Biochemist: The target is a Bacillales protein containing an MpsC domain, from the Na+-translocating membrane potential-generating system: MDIEQFELELLNLINSFLKSVGGKGPKQTEVRLMGDTIVYILRGILTKREKTLIVNTEGRKMVLDARRSFMELVKERRNTEFEQFLGCKIVESYESWSLDDDSAVAVLLLDRAIFKKI

The starting design is a 78-residue minibinder: MKKFKNPKSPAAQFLTIMIEALEAGNDELFKKAAKILIVIIDDEEAAKFAKENGVDFELTPEQSLEEQKELVRKFAFN

Structure prediction before any mutation:
């Protein structure tokens, strides 16, 4: 399997996982595998309730706190399902949310490069 | 244990976590799962789940932890 096909299947896995844990997937997903690092960017992720809440400072804090808790609770399942596809371990992950851009980014660090780079 | 018509749905999964947290006395886990169900889970998915499973209460962020726990307890252990 070449890297372009691998990235496409990884994109499908990301979308399928997010729908399974949240009820709908993002409107747009981009993913790149760069050696031992996966970066994916999600757009169109906020629910109707979240969009209502972020109109003020307290609601924005509530949404960010909820998003962090959400990832905390689903992280092990995400890693297990992704590792089964990847054939390697996820050793670190970083997630960030931009409420103003209705977007999120994740960076996953792997225990090895899937496609070798020099 | 409460059986749901759609146990794999996100709403079912997080409500199940809340029920298990009640049984374990784990208030921190209950609060996290409740916040996710209220804020993160897709509104249409949650509404469908509630209709299919006879959920006759609404969790809101304005409720205290004890109010939320009582609503879930009454539902789960009628």
């Amino acid at each position: 399997m070449d890297i372009e096909q691998f990235e496409l299947e990884l994109l499908n896995l990301i979308n399928s996982f997010l729908k399974s844990v949240g009820g709908k997937g993002p409107k747009q997903t981009e993913v790149r595998l760069m050696g031992d690092t996966i970066v994916y960017i999600l757009r169109g992720i906020l629910t109707k309730r979240e969009k209502t809440l972020i109109v003020n400072t307290e609601g924005r804090k509530m949404v960010l706190d909820a998003r962090r808790s959400f990832m905390e609770l689903v992280k092990e399942r995400r890693n297990t399902e992704f590792e089964q596809f990847l054939g390697c371990k996820i050793v670190e992950s970083y997630e960030s949310w931009s409420l103003d851009d209705d977007s999120a980014v994740a960076v996953l660090l792997l225990d090895r490069a899937i496609f070798k780079k020099i | 244990m409460k059986k749901f018509k759609n146990p794999k749905s996100p709403a079912a999964q997080f409500l199940t976590i809340m029920i298990e947290a009640l049984e374990a006395g784990n208030d921190e886990l209950f609060k996290k799962a409740a916040k996710i169900l209220i804020v993160i889970i897709d509104d249409e998915e949650a509404a469908k789940f509630a209709k299919e499973n006879g959920v006759d209460f609404e969790l809101t962020p304005e409720q205290s932890l004890e109010e939320q726990k009582e609503l879930v307890r009454k539902f789960a252990f009628n």

Where do they meet?

Structural biologist: The complexes are computed models, so every structure and binding outcome here is predicted rather than measured. The binder's second helix lies against a largely nonpolar target surface that includes L53, M62, A66, F70 and L73. Its first helix and the loop after its second reach the target's glycine-rich stretch from S20 to K24. Target K48 and R49 border the site. Each mutant is compared with the template, meaning the best design so far.

Biochemist: Judge the binder's D42Q mutant: does binding drop?

Structural biologist: Yes, it is predicted to drop. D42, in the loop after helix 2, makes a backbone-to-backbone hydrogen bond with target G22 and rests against G23 and K24. With glutamine, the binder cannot be placed reliably. The longer, neutral side chain may alter the loop's shape.

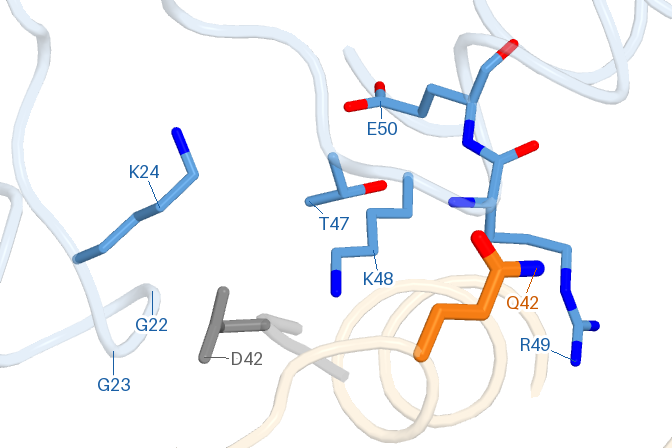
D42Q overlaid on the template's pose near target G22 to K24 and T47 to E50, with the old side chain gray, the new one orange and target residues blue. Here and below, any dashes link polar atoms that lie close in one sampled model; some don't hold up in repeat predictions, and the text doesn't count them.

Biochemist: Does D43N disrupt association with the target?

Structural biologist: Yes, modelled association suffers. D43, in helix 3, only grazes target K48 and R49, yet the mutant has no dependable binding position. Asparagine keeps the size but loses the charge, suggesting that attraction to those basic residues matters.

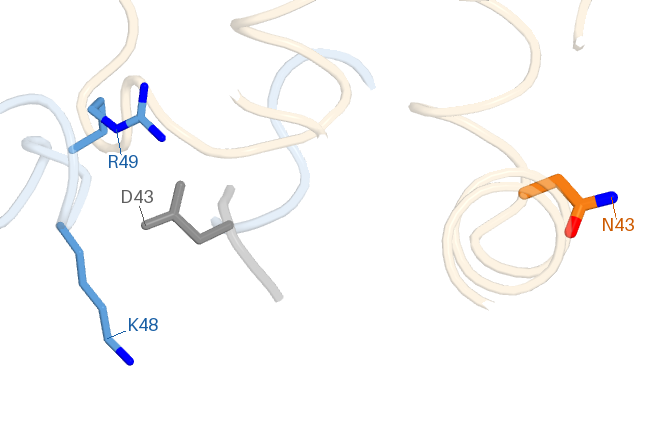
D43N overlaid on the template's pose, beside target K48 and R49.

Biochemist: Should I worry about what A33I does to binding?

Structural biologist: Yes, binding is predicted to worsen. A33, in helix 2, just brushes target L73, and isoleucine leaves the docking uncertain. There may be too little room for a branched side chain.

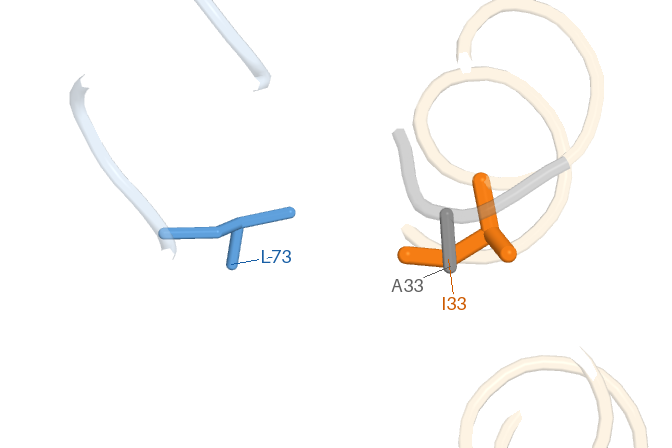
A33I beside target L73.

Biochemist: What happens when the binder carries D43Q?

Structural biologist: Predicted binding deteriorates. Aspartate's light contact with target K48 and R49 gives way to an unresolved complex. A longer amide also falls short, again pointing to charge.

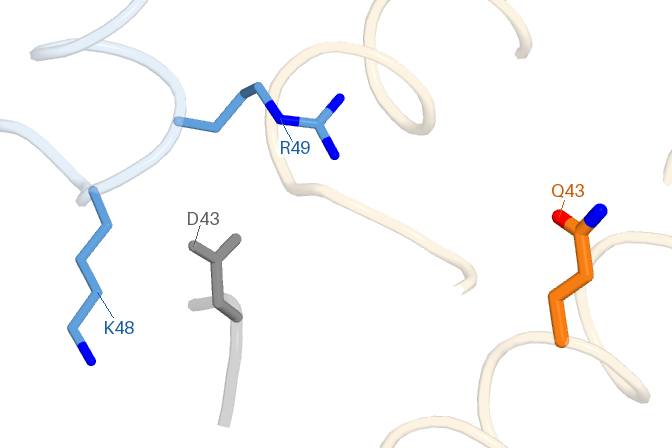
D43Q overlaid on the template's pose, beside target K48 and R49.

Biochemist: What consequence does K35L have?

Structural biologist: Computed binding becomes stronger. At this helix 2 position, lysine touches only target A66, whereas leucine lies against M62, D65 and A66. A branched hydrocarbon probably covers the methionine and alanine better than a flexible, charged chain. This mutant becomes the template.

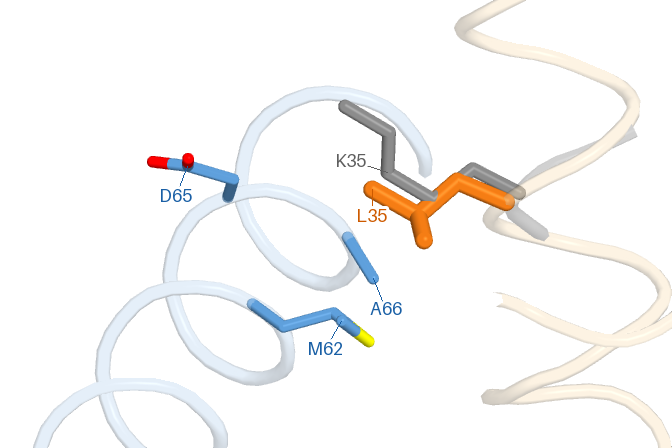
K35L with target M62, D65 and A66.

Biochemist: In the model, does I41W tighten or loosen the complex?

Structural biologist: It loosens the modelled complex greatly. Loop residue I41 sits against target G22, while tryptophan instead makes a backbone hydrogen bond to target R49. Binder L35 also loses target M62, and binder V39 loses its backbone hydrogen bond to target T47. The bulky ring seems to shift the neighbouring helix.

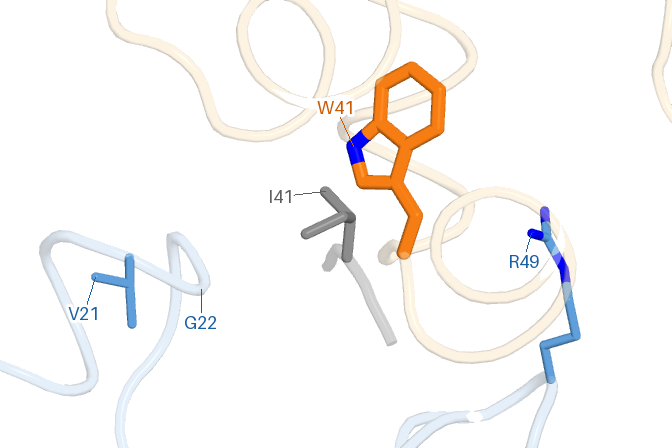
I41W with target V21, G22 and R49.

Biochemist: Judge I41N: does binding drop?

Structural biologist: Yes, predicted binding drops steeply. Where isoleucine covers target G22, asparagine yields no credible arrangement. Glycine leaves its backbone exposed, and a nonpolar side chain may lie against it more readily than an amide.

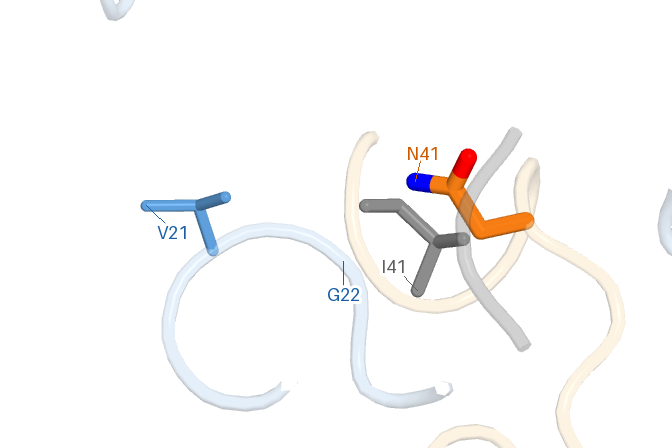
I41N overlaid on the template's pose, near target V21 and G22.

Biochemist: Does I36N disrupt association?

Structural biologist: Yes, association is expected to weaken. I36, in helix 2, contacts target S69, F70 and L73. Asparagine still touches F70 and hydrogen-bonds to S69 and the F70 backbone, but loses L73. The new bonds probably fail to repay the cost of taking an amide out of water.

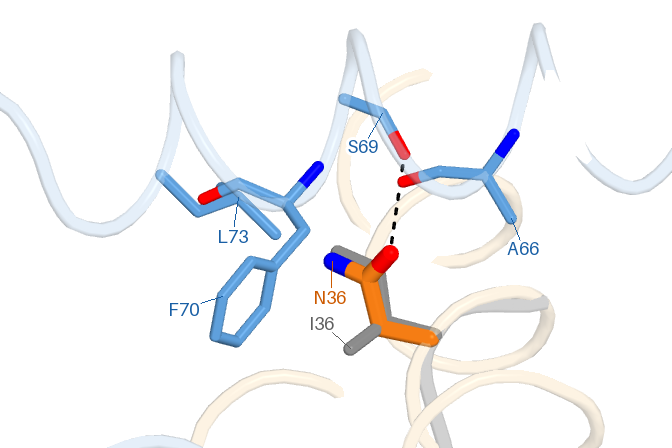
I36N among target A66, S69, F70 and L73.

Biochemist: Should I worry about I41A?

Structural biologist: Yes, binding is predicted to worsen greatly, and no trustworthy complex emerges. Alanine is presumably too short to cover target G22 as isoleucine does, so being nonpolar seems insufficient here.

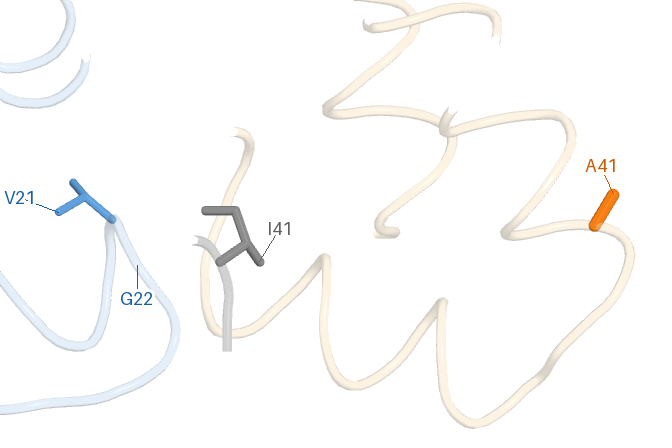
I41A overlaid on the template's pose, near target V21 and G22.

Biochemist: What happens to binding with V39N?

Structural biologist: It deteriorates sharply in the prediction. V39, in helix 2, nestles among target E50, L53, M62, V63 and A66, with its backbone hydrogen-bonded to T47. Asparagine leaves the binder without a clear position, probably because this mostly hydrophobic pocket is a poor home for an amide.

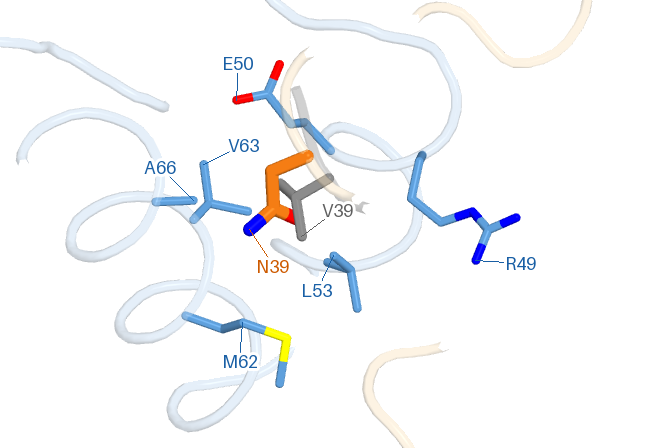
V39N overlaid on the template's pose, among target R49, E50, L53, M62, V63 and A66.

Biochemist: What consequence does K3I have?

Structural biologist: Predicted binding becomes much weaker. K3 lies in a loop near the binder's N-terminus and makes no consistent target contact, yet the mutant cannot be docked with confidence. The contacts do not explain this result.

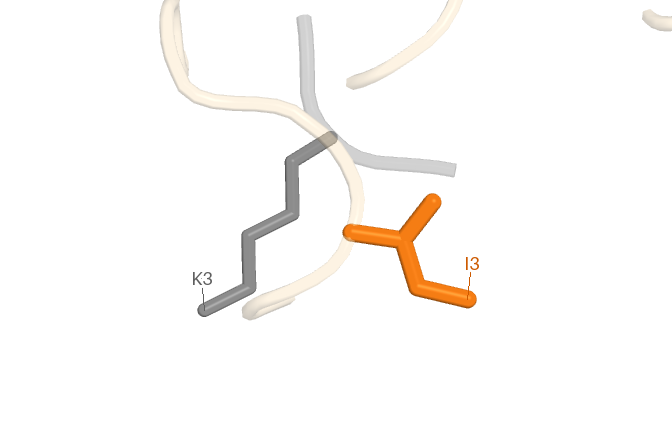
K3I overlaid on the template's pose, with no target residue close enough to draw.

Biochemist: Does L35R tighten or loosen the complex?

Structural biologist: It loosens the modelled complex. Arginine keeps target A66 but gives up leucine's contacts with M62 and D65. It thus resembles the original lysine: despite the acidic D65 nearby, this patch appears to prefer nonpolar coverage to positive charge.

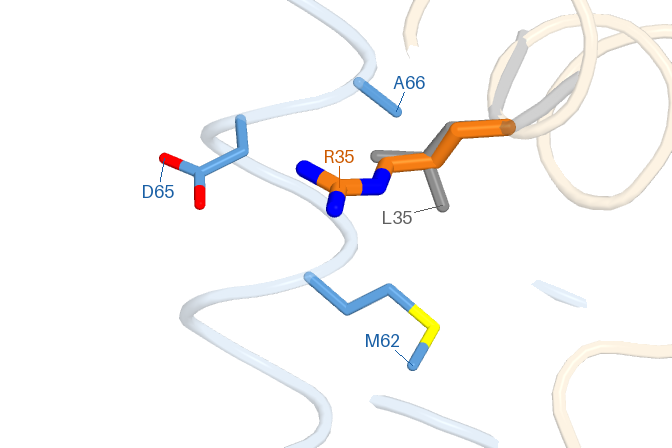
L35R with target M62, D65 and A66.

Biochemist: Judge P10Y: does binding drop?

Structural biologist: Yes, a large drop is predicted. P10, in helix 1, fits against target V21 and G22, while tyrosine gives no reliable placement. Its large ring may crowd that stretch, or the helix may depend on proline's rigidity at its start.

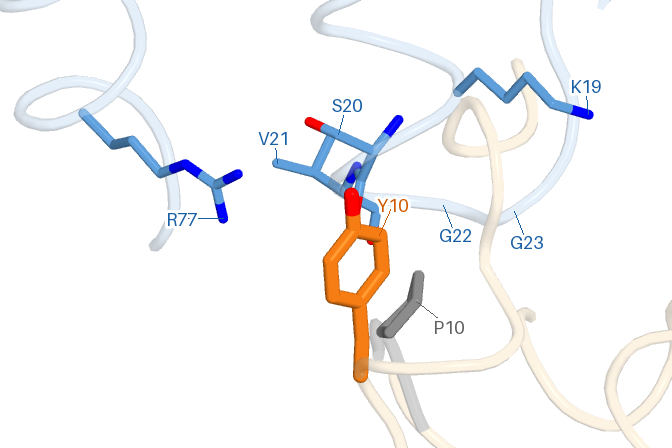
P10Y overlaid on the template's pose, near target K19 to G23 and R77.

Biochemist: With L35 in the template, does D42Q disrupt association?

Structural biologist: Yes, predicted association is severely disrupted. D42 still has its backbone bond to target G22 and contacts with G23 and K24, and glutamine again leaves the complex unresolved. Leucine at binder position 35 does not rescue this replacement.

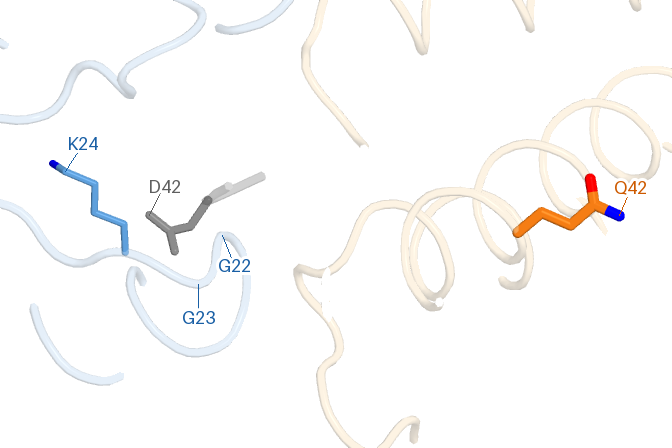
D42Q overlaid on the template's pose, beside target G22, G23 and K24.

Biochemist: Is I36H cause for worry?

Structural biologist: Yes, binding is predicted to worsen. Histidine keeps target F70 and hydrogen-bonds to the V21 backbone, but loses S69 and L73. Elsewhere, binder Q13 gains a hydrogen bond to the target's S20 backbone and binder K32 reaches target L73, while binder F14 and L35 lose target F70 and M62, respectively. The polar ring seems to unsettle hydrophobic packing around it.

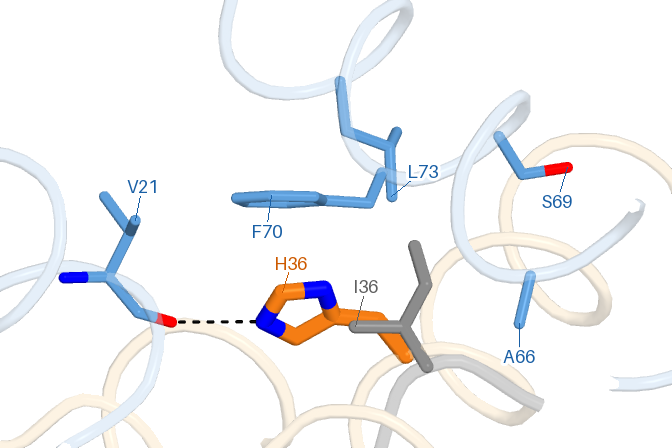
I36H among target V21, A66, S69, F70 and L73.

Biochemist: What happens when the binder carries D43W?

Structural biologist: Computed binding deteriorates badly, with no convincing arrangement of the partners. Tryptophan removes the negative charge beside target K48 and R49 and adds bulk where aspartate only skims them. Both may contribute.

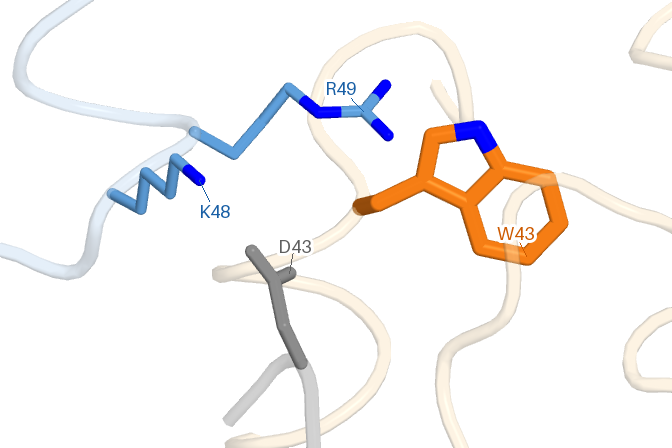
D43W overlaid on the template's pose, beside target K48 and R49.

Biochemist: What consequence does I36V have?

Structural biologist: Predicted binding becomes much stronger. Valine retains target S69 and F70 but no longer reaches L73. Binder Q13 gains a hydrogen bond to the target's S20 backbone, and binder K32 now leans on target E72. Trimming one carbon while staying nonpolar may let the helix settle more comfortably. The Q13 bond also appears with I36H, so it is unlikely to explain the gain alone. The template now carries K35L+I36V.

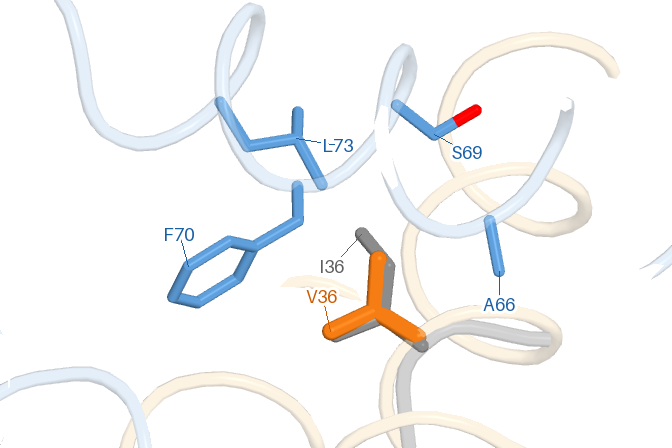
I36V among target A66, S69, F70 and L73.

Biochemist: Does D42P tighten or loosen the complex?

Structural biologist: It tightens the modelled complex. In this template, D42 only brushes target G22 and K24. Proline settles against target G23, although binder Q13 loses its bond to the target's S20 backbone. Proline restricts the backbone and may hold the loop in a suitable shape, which flexible glutamine would not. D42P joins the template.

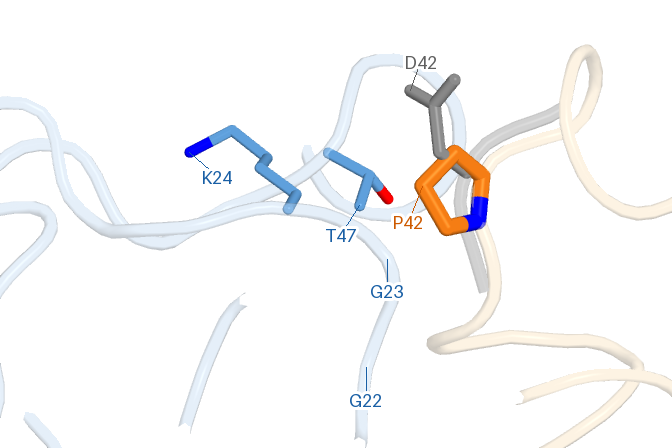
D42P with target G22, G23, K24 and T47.

Biochemist: Judge I40V: does binding drop?

Structural biologist: No, predicted binding holds about steady. At this helix 2 position, both side chains contact target A66, R67 and F70, so the extra carbon seems dispensable. Binder P42 gains contact with target T47 without clear benefit, and the template keeps I40.

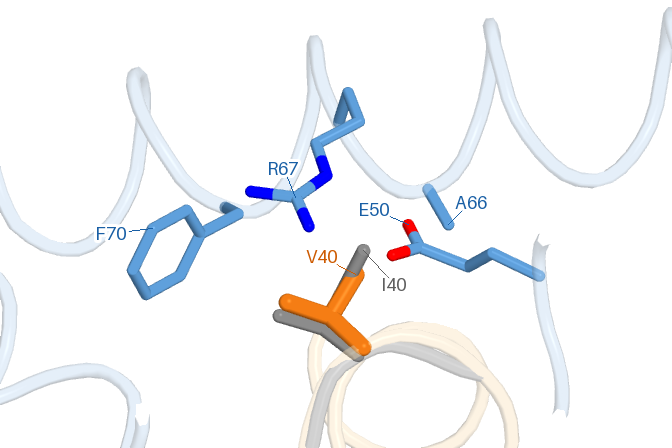
I40V among target E50, A66, R67 and F70.

Biochemist: Which design comes out best overall?

Structural biologist: The K35L+I36V+D42P mutant, which has a confidently modelled interface and is predicted to bind far better than the start: MKKFKNPKSPAAQFLTIMIEALEAGNDELFKKAALVLIVIIPDEEAAKFAKENGVDFELTPEQSLEEQKELVRKFAFN

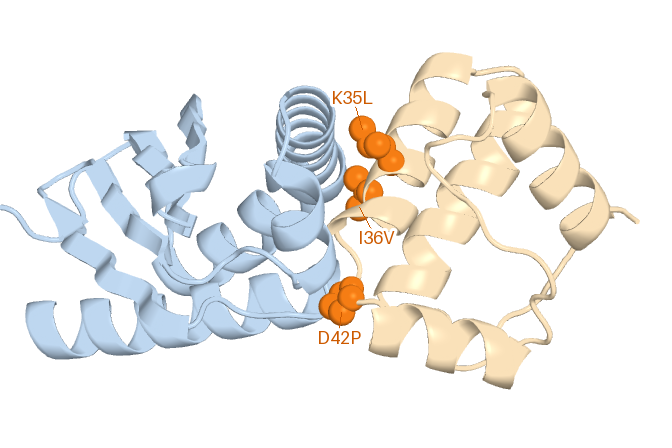
The whole final complex, with the target pale blue, the binder pale orange and the side chains from K35L+I36V+D42P as orange spheres.

Biochemist: So what does this target want from a binder?

Structural biologist: The predictions favor compact, nonpolar side chains along binder helix 2: leucine at 35 over target M62 and A66, valine at 36 against target F70, valine at 39 in the target's L53 and V63 pocket, and isoleucine or valine at 40. In the following loop, they favor isoleucine at 41 and, at least alongside L35 and V36, proline at 42, facing target G22 and G23.

Around that core, they favor keeping binder P10, a small residue at 33 and aspartate at 43, which forms a salt bridge with target R49 in the final model. Binder Q13 hydrogen-bonds to target R77, binder F14 covers target F70 and L73, and binder K32 pairs with target E72, though no replacement tests these three.

The predictions argue against polar side chains at binder positions 36, 39 and 41, even where they add hydrogen bonds, and against positive charge at 35, glutamine at 42 or losing the charge at 43. They also disfavor large aromatic rings at 10, 41 and 43, alanine at 41 and, for no evident reason, isoleucine at 3.